Substitutions in a minibinder against a WXG100 family protein

A histidine, the only aromatic residue in the site, sits on a loop beside a helical surface rich in leucine, valine and alanine. The target is a WXG100 family type VII secretion protein from Pseudonocardia, possibly just one domain of it. All structures and binding changes here are computed, not measured.

Target sequence: MQPTVQLDPDRLRAHATRAAELAEVLRPQSTPHREAVLACRRSAGGEAVLAELDRLTTTVRRAAEELADLARALRSAAIEFETVDRDLGRDISLTERGLS

Starting sequence of the 90-residue minibinder: DKKIKKYIITIKKNDVEITITIVVDDDGKLISVSISIKTNPDDDEEESMPSIFSVITIGMKVLEYLARAIEKGKLTEEDVQELYEIGEAA

Folding the sequences together gives this model.
Amino acid sequence: MQPTVQLDPDRLRAHATRAAELAEVLRPQSTPHREAVLACRRSAGGEAVLAELDRLTTTVRRAAEELADLARALRSAAIEFETVDRDLGRDISLTERGLS
Amino acid sequence: DKKIKKYIITIKKNDVEITITIVVDDDGKLISVSISIKTNPDDDEEESMPSIFSVITIGMKVLEYLARAIEKGKLTEEDVQELYEIGEAA
């Protein structure tokens, strides 16, 4: 049969969807729970705990942003592959139009 | 009496490890907390991403529990046991 296509738009979209879903799961965790923040503010030494919570939530926020960027890149690649498919369809259409 | 107690909570999954070091005085009041995150540089990036998120989520749960414990006024030995159990959930 014809040579195997290494990537196709549907697989790229599936990966993009998975990356976007993970980004959405992570995004609420990019902010510490309000009760934990209040507990830290009411406590001697709580500022140190809040600083470490902020470090972790910042890490989650960056990861969510990177996954969202990945999802966008994968969707753009899928569009590029569809453009190749459309060019093949355009070639077929040009053959039909050439008769008209 | 100026003794300190140091507790180390290790959260590990695959090639990702968070170490949370908690230092308290002999009254159980928090002196310091710090987080160290280590990843194995030769692992597959795609395979490491879910592990990183799992470990960080558990680390946040440890810190959130710690916040509630110190709000009570001190970190008890029962609290430390719970922190260890949270860290082992990975």

The binder meets the target with one helix and its third strand. Each design is compared with the parent sequence, the best found up to that point.

The first design puts isoleucine in place of Met60, a binder helix residue lying against the target's Gln29, Leu56 and Thr57. Under this substitution, predicted affinity rises sharply, and it is carried forward. Ile60 trades Gln29 for the target's Leu53, while binder Glu64 gains a hydrogen bond to the backbone of target His33. A shorter, stiffer side chain probably fits more snugly among these leucines.

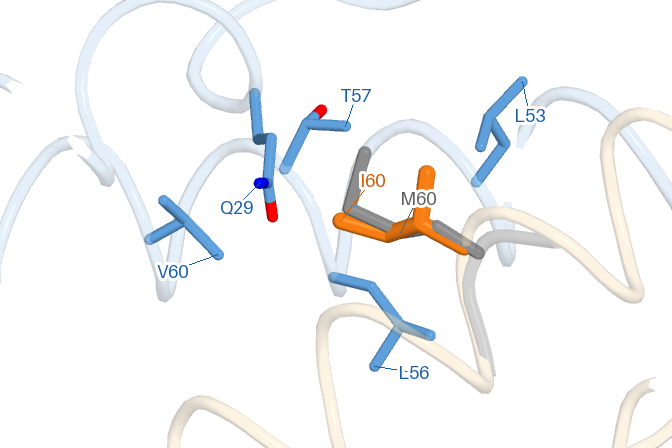
Isoleucine (orange) replaces binder Met60 (gray), with target Gln29, Leu53, Leu56 and Thr57 in blue. The close-ups each come from a single predicted structure, whose polar contacts are dashed; the description keeps to bonds found in a majority of the models.

Next come valine in place of Ile56 and phenylalanine in place of Leu66, helix residues that touch the target's Leu56 and Val49, respectively. When both enter the parent sequence, predicted binding is greatly weakened. No reliable bound arrangement emerges. The ring may crowd Val49, or the valine may leave a gap; this pair cannot distinguish the two.

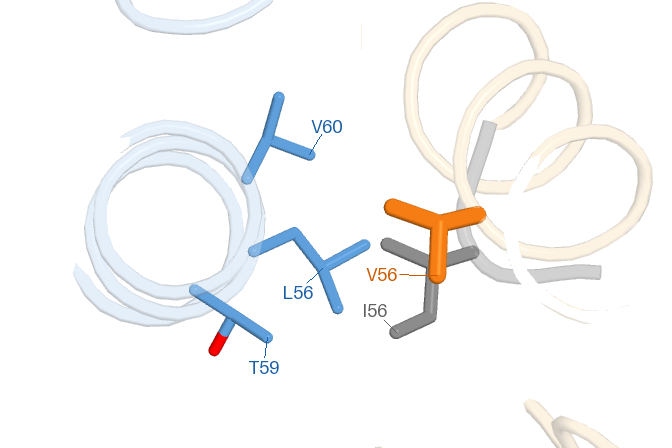
Valine replaces binder Ile56, with target Leu56, Thr59 and Val60.

Leucine then goes in place of both Pro50, which has no steady target contact, and Phe53, which rests on the target's Leu26 and Ala63. Carrying these helix substitutions, the modelled complex appears more stable, and both are kept. Binder Leu53 holds the ring's contacts, Leu50 grazes target Arg18 and Leu22, and binder Ile56 touches target Thr59. Removing a proline could ease the helix, or the smaller residue at 53 could seat better.

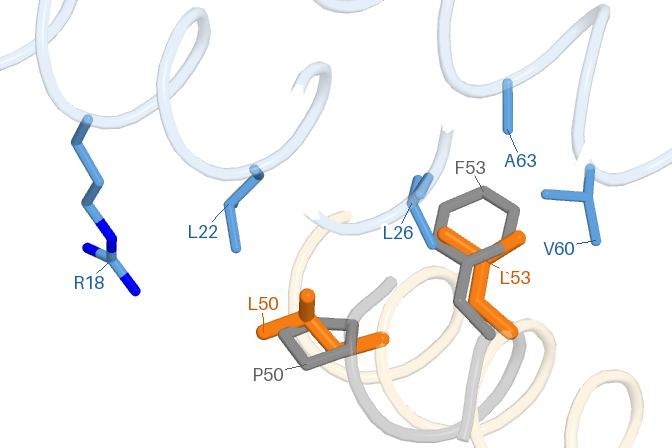
Leucines replace binder Pro50 and Phe53, with target Arg18, Leu22, Leu26 and Ala63.

Farther along the helix, phenylalanine goes in place of Ile70, which leans on Ser43 in a target loop. Under this substitution, computed affinity drops steeply. The ring only brushes Ser43, suggesting that it cannot settle against the loop as the branched isoleucine does.

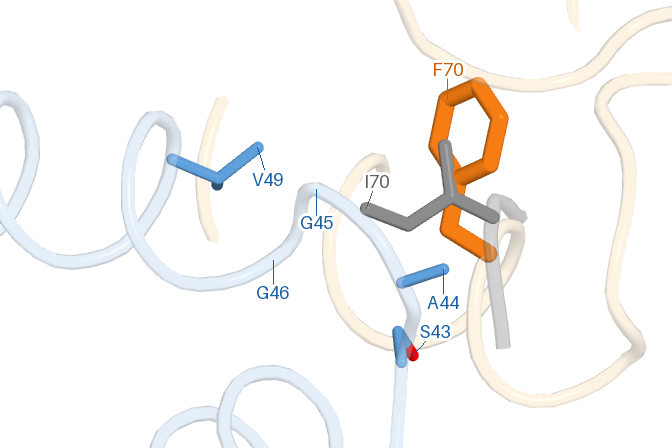
Phenylalanine replaces binder Ile70, with target Ser43, Ala44 and Gly45.

The next design has valine in place of Glu64 and serine in place of Ile70. Besides bonding to the His33 backbone, Glu64 touches the target's His33, Ala36 and Leu53; Ile70 meets target Ser43. When the pair is introduced, modelled binding is much weaker. Val64 loses the hydrogen bond and the reach to Leu53, Ser70 swaps nonpolar contact for a hydrogen bond to Ser43, and binder Ile60 leaves target Thr57. Either substitution could be responsible.

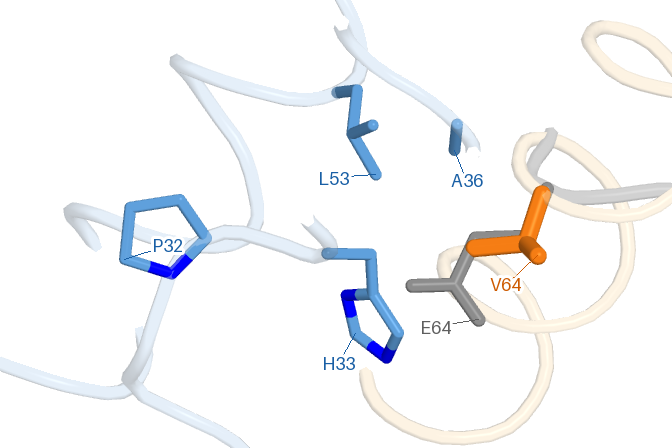
Valine replaces binder Glu64, with target Pro32, His33, Ala36 and Leu53.

Now leucine stands in place of Ile60, which touches the target's Leu53, Leu56 and Thr57, and histidine in place of Tyr65, which has no lasting target contact. Carrying both, the predicted complex appears less stable. Leu60 and binder Glu64 both lose target Leu53, and the His33 backbone bond disappears, although binder Thr57 bonds to target Gln29. His65 stays clear of the target, so I suspect the altered branching at 60, without being able to isolate it.

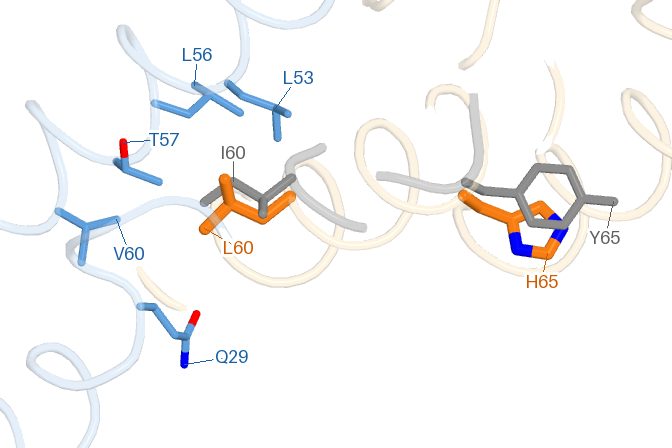
Leucine and histidine replace binder Ile60 and Tyr65, with target Gln29, Leu53, Leu56 and Thr57.

Binder Glu71 touches target Ala39, forms a salt bridge with target Arg42, and hydrogen-bonds through its backbone to target Ser43. With alanine in place of Glu71, predicted affinity hardly moves, and the parent sequence stands. The salt bridge goes while the other contacts remain. Charge pairs exposed to water often contribute little, which may be the case here.

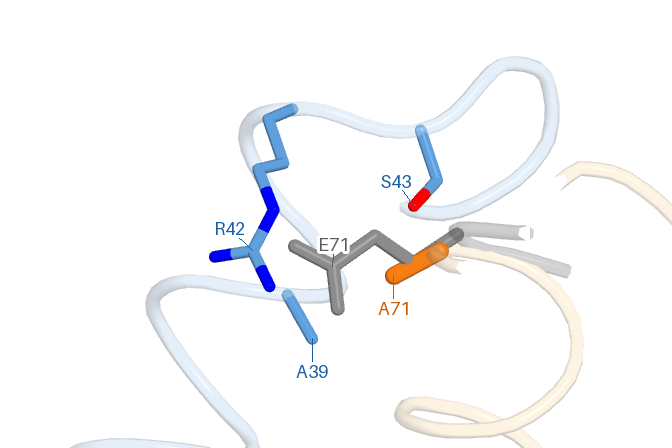
Alanine replaces binder Glu71, with target Ala39, Arg42 and Ser43.

Another design has tyrosine in place of Glu71, again removing the partner of target Arg42. When it is introduced, computed binding is essentially unchanged. The tyrosine lies against the target's Ala39 and Arg42, and the backbone bond to Ser43 persists. This position seems to have room to spare, with little reward for filling it.

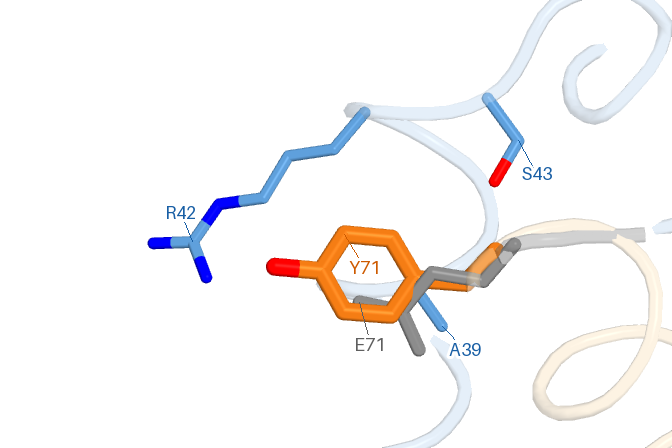
Tyrosine replaces binder Glu71, with target Ala39, Arg42 and Ser43.

On the third strand, tyrosine goes in place of Val33, which contacts the target's Ala48 and Val49. It comes with aspartate in place of Glu64, the binder's link to target His33. Carrying these, the modelled complex appears far less stable. The binder finds no dependable placement. The ring may be too large to lie against the target helix, the aspartate too short to reach the loop, or both.

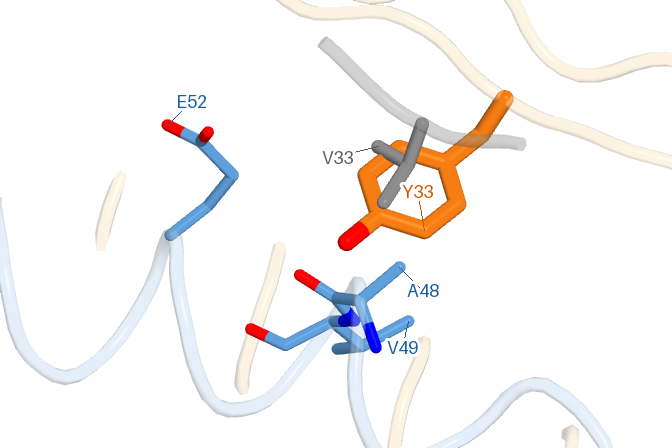
Tyrosine replaces binder Val33, with target Ala48, Val49 and Glu52.

Back beside target Ser43, tyrosine goes in place of Ile70. Under this substitution, predicted affinity falls. Tyr70 touches Ser43 and hydrogen-bonds to the backbone of target Ala44, but binder Leu30 loses target Gly45 and binder Val33 loses target Ala48 and Val49. The ring appears to push neighbouring surfaces apart; its hydrogen bond may explain why it costs less than phenylalanine.

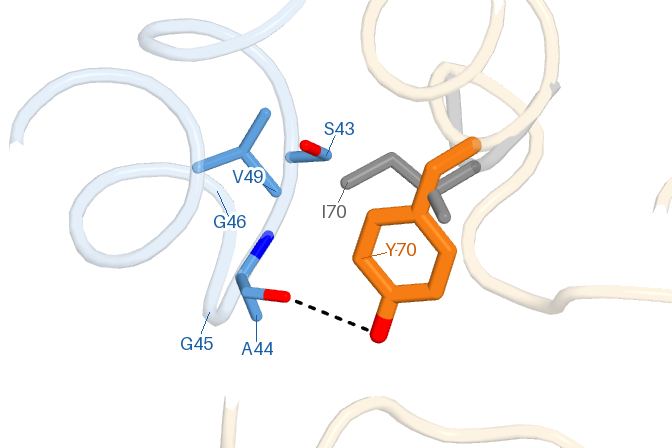
Tyrosine replaces binder Ile70, with target Ser43, Ala44, Gly45 and Val49.

Two helix substitutions follow: isoleucine in place of Thr57, which touches target Gln29, and glycine in place of Ala67, which touches target Ala36. When they are introduced, predicted binding improves, and both join the parent sequence. Ile57 still meets Gln29, Gly67 lightly contacts the target's Ala39, Cys40, Ser43 and Val49, and binder Arg68 reaches Ala36. Glycine usually destabilizes a helix, but here it may allow a closer approach. The added nonpolar surface at 57 could equally contribute.

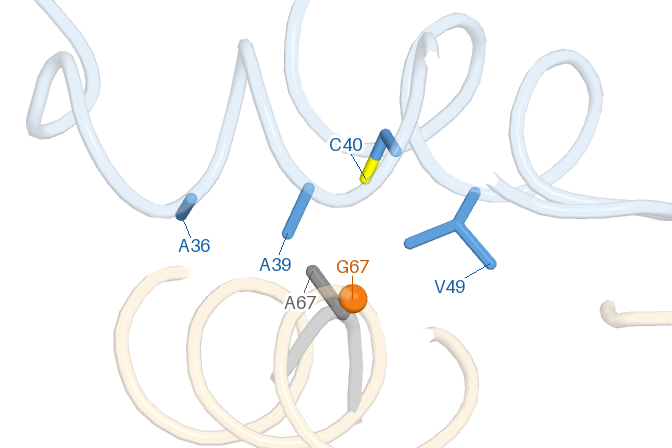
Glycine replaces binder Ala67, with target Ala36, Ala39, Cys40 and Val49.

Next, alanine goes in place of Leu50, which just reaches target Leu22, and valine in place of Ile56, which rests on the target's Leu56 and Thr59. Carrying both, the computed complex appears about as stable as before, and neither is adopted. Ala50 makes no steady contact, while Val56 keeps both partners. In hindsight, this points to Phe66 as the earlier problem and Leu53 as the earlier gain, though the sequence backgrounds differ.

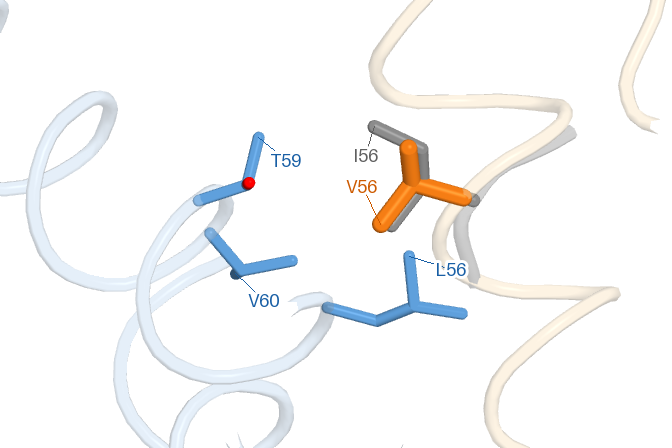
Valine replaces binder Ile56, with target Leu56, Thr59 and Val60.

Tyrosine in place of Ile60 is then combined with aspartate in place of Glu64. Both original residues touch target Leu53, and the glutamate also bonds to the target's His33 backbone. Under these substitutions, predicted affinity falls a long way. No convincing complex is obtained. Tyrosine probably overfills the space at 60, but Asp64 has now appeared in both this design and the poorly placed Tyr33 one, so it remains suspect.

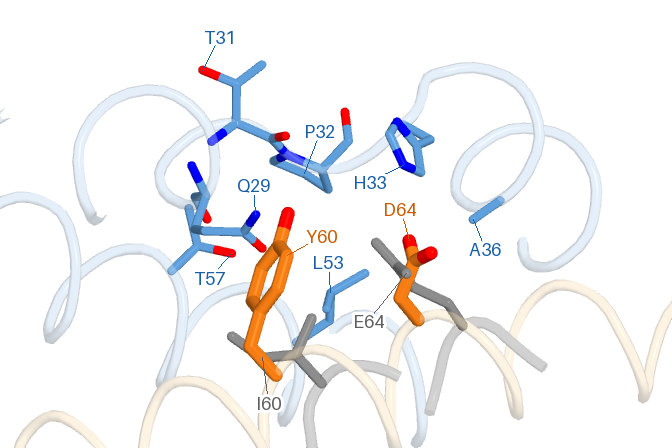
Tyrosine and aspartate replace binder Ile60 and Glu64, with target Gln29, His33, Leu53 and Thr57.

Phenylalanine now goes in place of Gly67, which skims the target's Ala39, Cys40, Ser43 and Val49. When it is introduced, modelled binding is severely weakened, and the binder's position becomes uncertain. This lone substitution suggests that the chains approach too closely here to admit a ring.

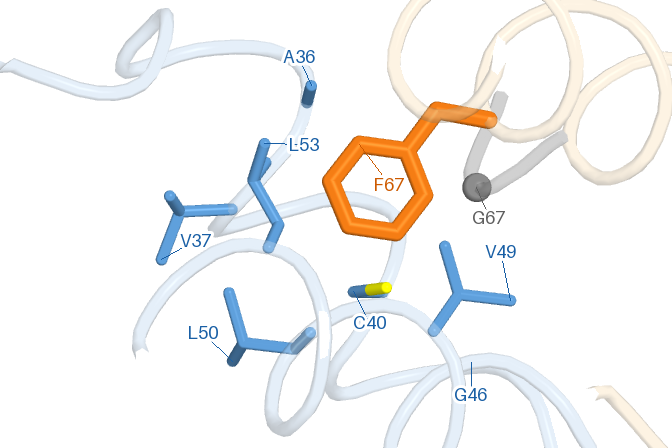
Phenylalanine replaces binder Gly67, with target Ala36, Val37, Cys40 and Val49.

The following design has isoleucine in place of Leu30, a loop residue against target Gly45, and aspartate in place of Glu71, the partner of target Arg42. Carrying them, the predicted complex appears about as stable as the parent sequence, which is retained. Ile30 adds target Val49, and Asp71 keeps the salt bridge but loses the backbone bond to Ser43. Binder Val33 reaches target Glu52, and binder Glu46 pairs with target Arg18. These extra contacts bring no evident net gain.

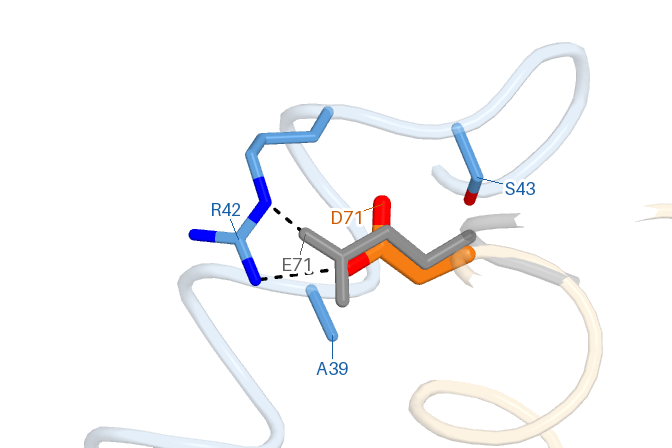
Aspartate replaces binder Glu71, with target Ala39, Arg42 and Ser43.

Threonine then goes in place of Ile35, a strand residue against the target's Glu52 and Leu56, with asparagine in place of Ser51, which has no regular target contact. Under this pair, computed affinity stays about level, and the parent sequence stands. Thr35 hydrogen-bonds to Glu52 and makes backbone bonds with target Glu52 and Arg55, while Asn51 remains uninvolved. Binder Ile18 picks up target Leu56, and binder Ile60 loses target Leu53. The polar bonds may offset the lost packing.

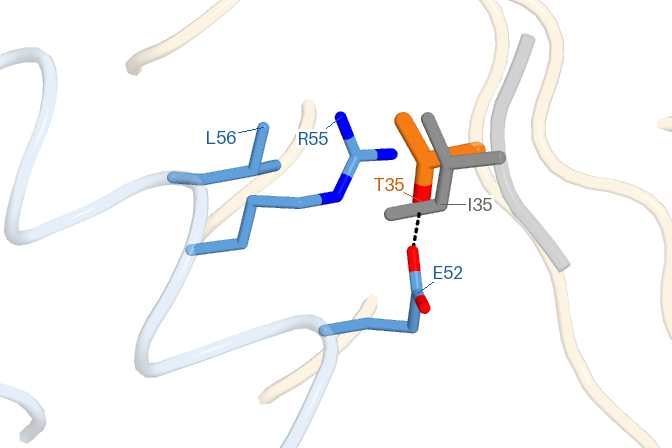
Threonine replaces binder Ile35, with target Glu52, Arg55 and Leu56.

Phenylalanine returns in place of binder Leu53, which meets the target's Leu26 and Ala63, alongside aspartate in place of Ile70, beside target Ser43. When both are introduced, predicted binding is weakened. Phe53 adds target Val60, and Asp70 hydrogen-bonds to Ser43 and the target's Gly45 backbone. Binder Glu46 pairs with target Arg18 and binder Glu71 lies against target Arg42, but Glu71 loses its backbone bond and binder Ile56 loses target Thr59. Stripping water from the aspartate may be costly, though the ring could share the blame.

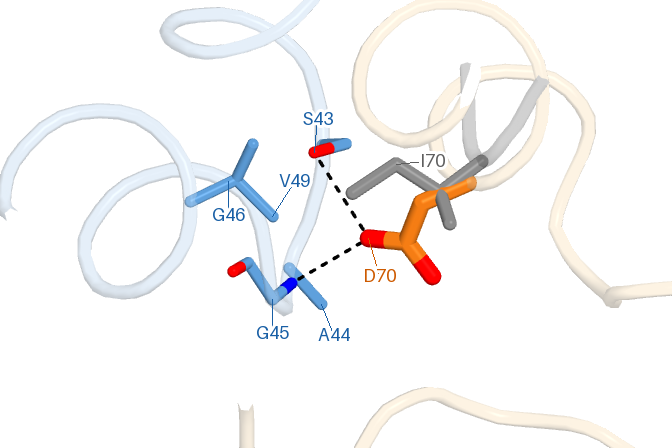
Aspartate replaces binder Ile70, with target Ser43, Ala44 and Gly45.

The best design overall carries Leu50, Leu53, Ile57, Ile60 and Gly67. It is predicted to bind far better than the starting sequence, with a confidently modelled interface.

Final sequence: DKKIKKYIITIKKNDVEITITIVVDDDGKLISVSISIKTNPDDDEEESMLSILSVIIIGIKVLEYLGRAIEKGKLTEEDVQELYEIGEAA

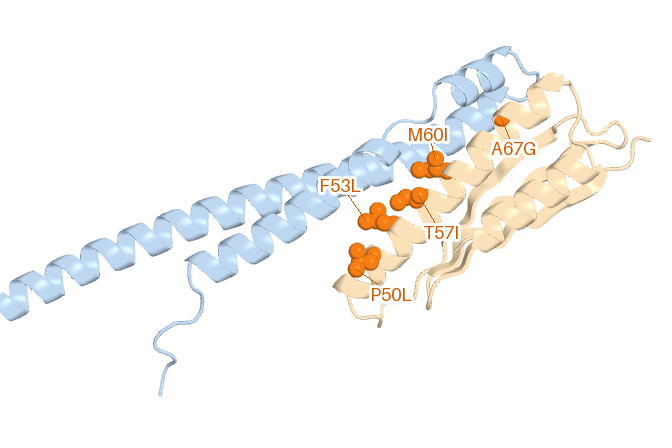
The final complex, with the target pale blue, the binder pale orange and substituted side chains as orange spheres.

The predictions favor a binder helix that lays medium-sized aliphatic side chains along the target's nonpolar surface. Isoleucine at binder position 60, against target Leu53, Leu56 and Thr57, is the clearest preference. Around it, the favored binder has leucine at 53, 63 and 66, isoleucine or valine at 56, isoleucine at 57, and valine at strand position 33. Position 67 should stay very small, and isoleucine at 70 outperforms every alternative tried beside target Ser43. Glutamate at 64, which reaches the target's His33 backbone, looks worth keeping, although it was never changed alone.

Binder positions 35, 50, 51 and 71 appear more forgiving, and the salt bridge to target Arg42 seems dispensable. The predictions argue against aromatic rings at 67 and 70 and, from paired substitutions only, at 33, 53, 60 and 66. On this target they favor close fit over added bulk or extra hydrogen bonds.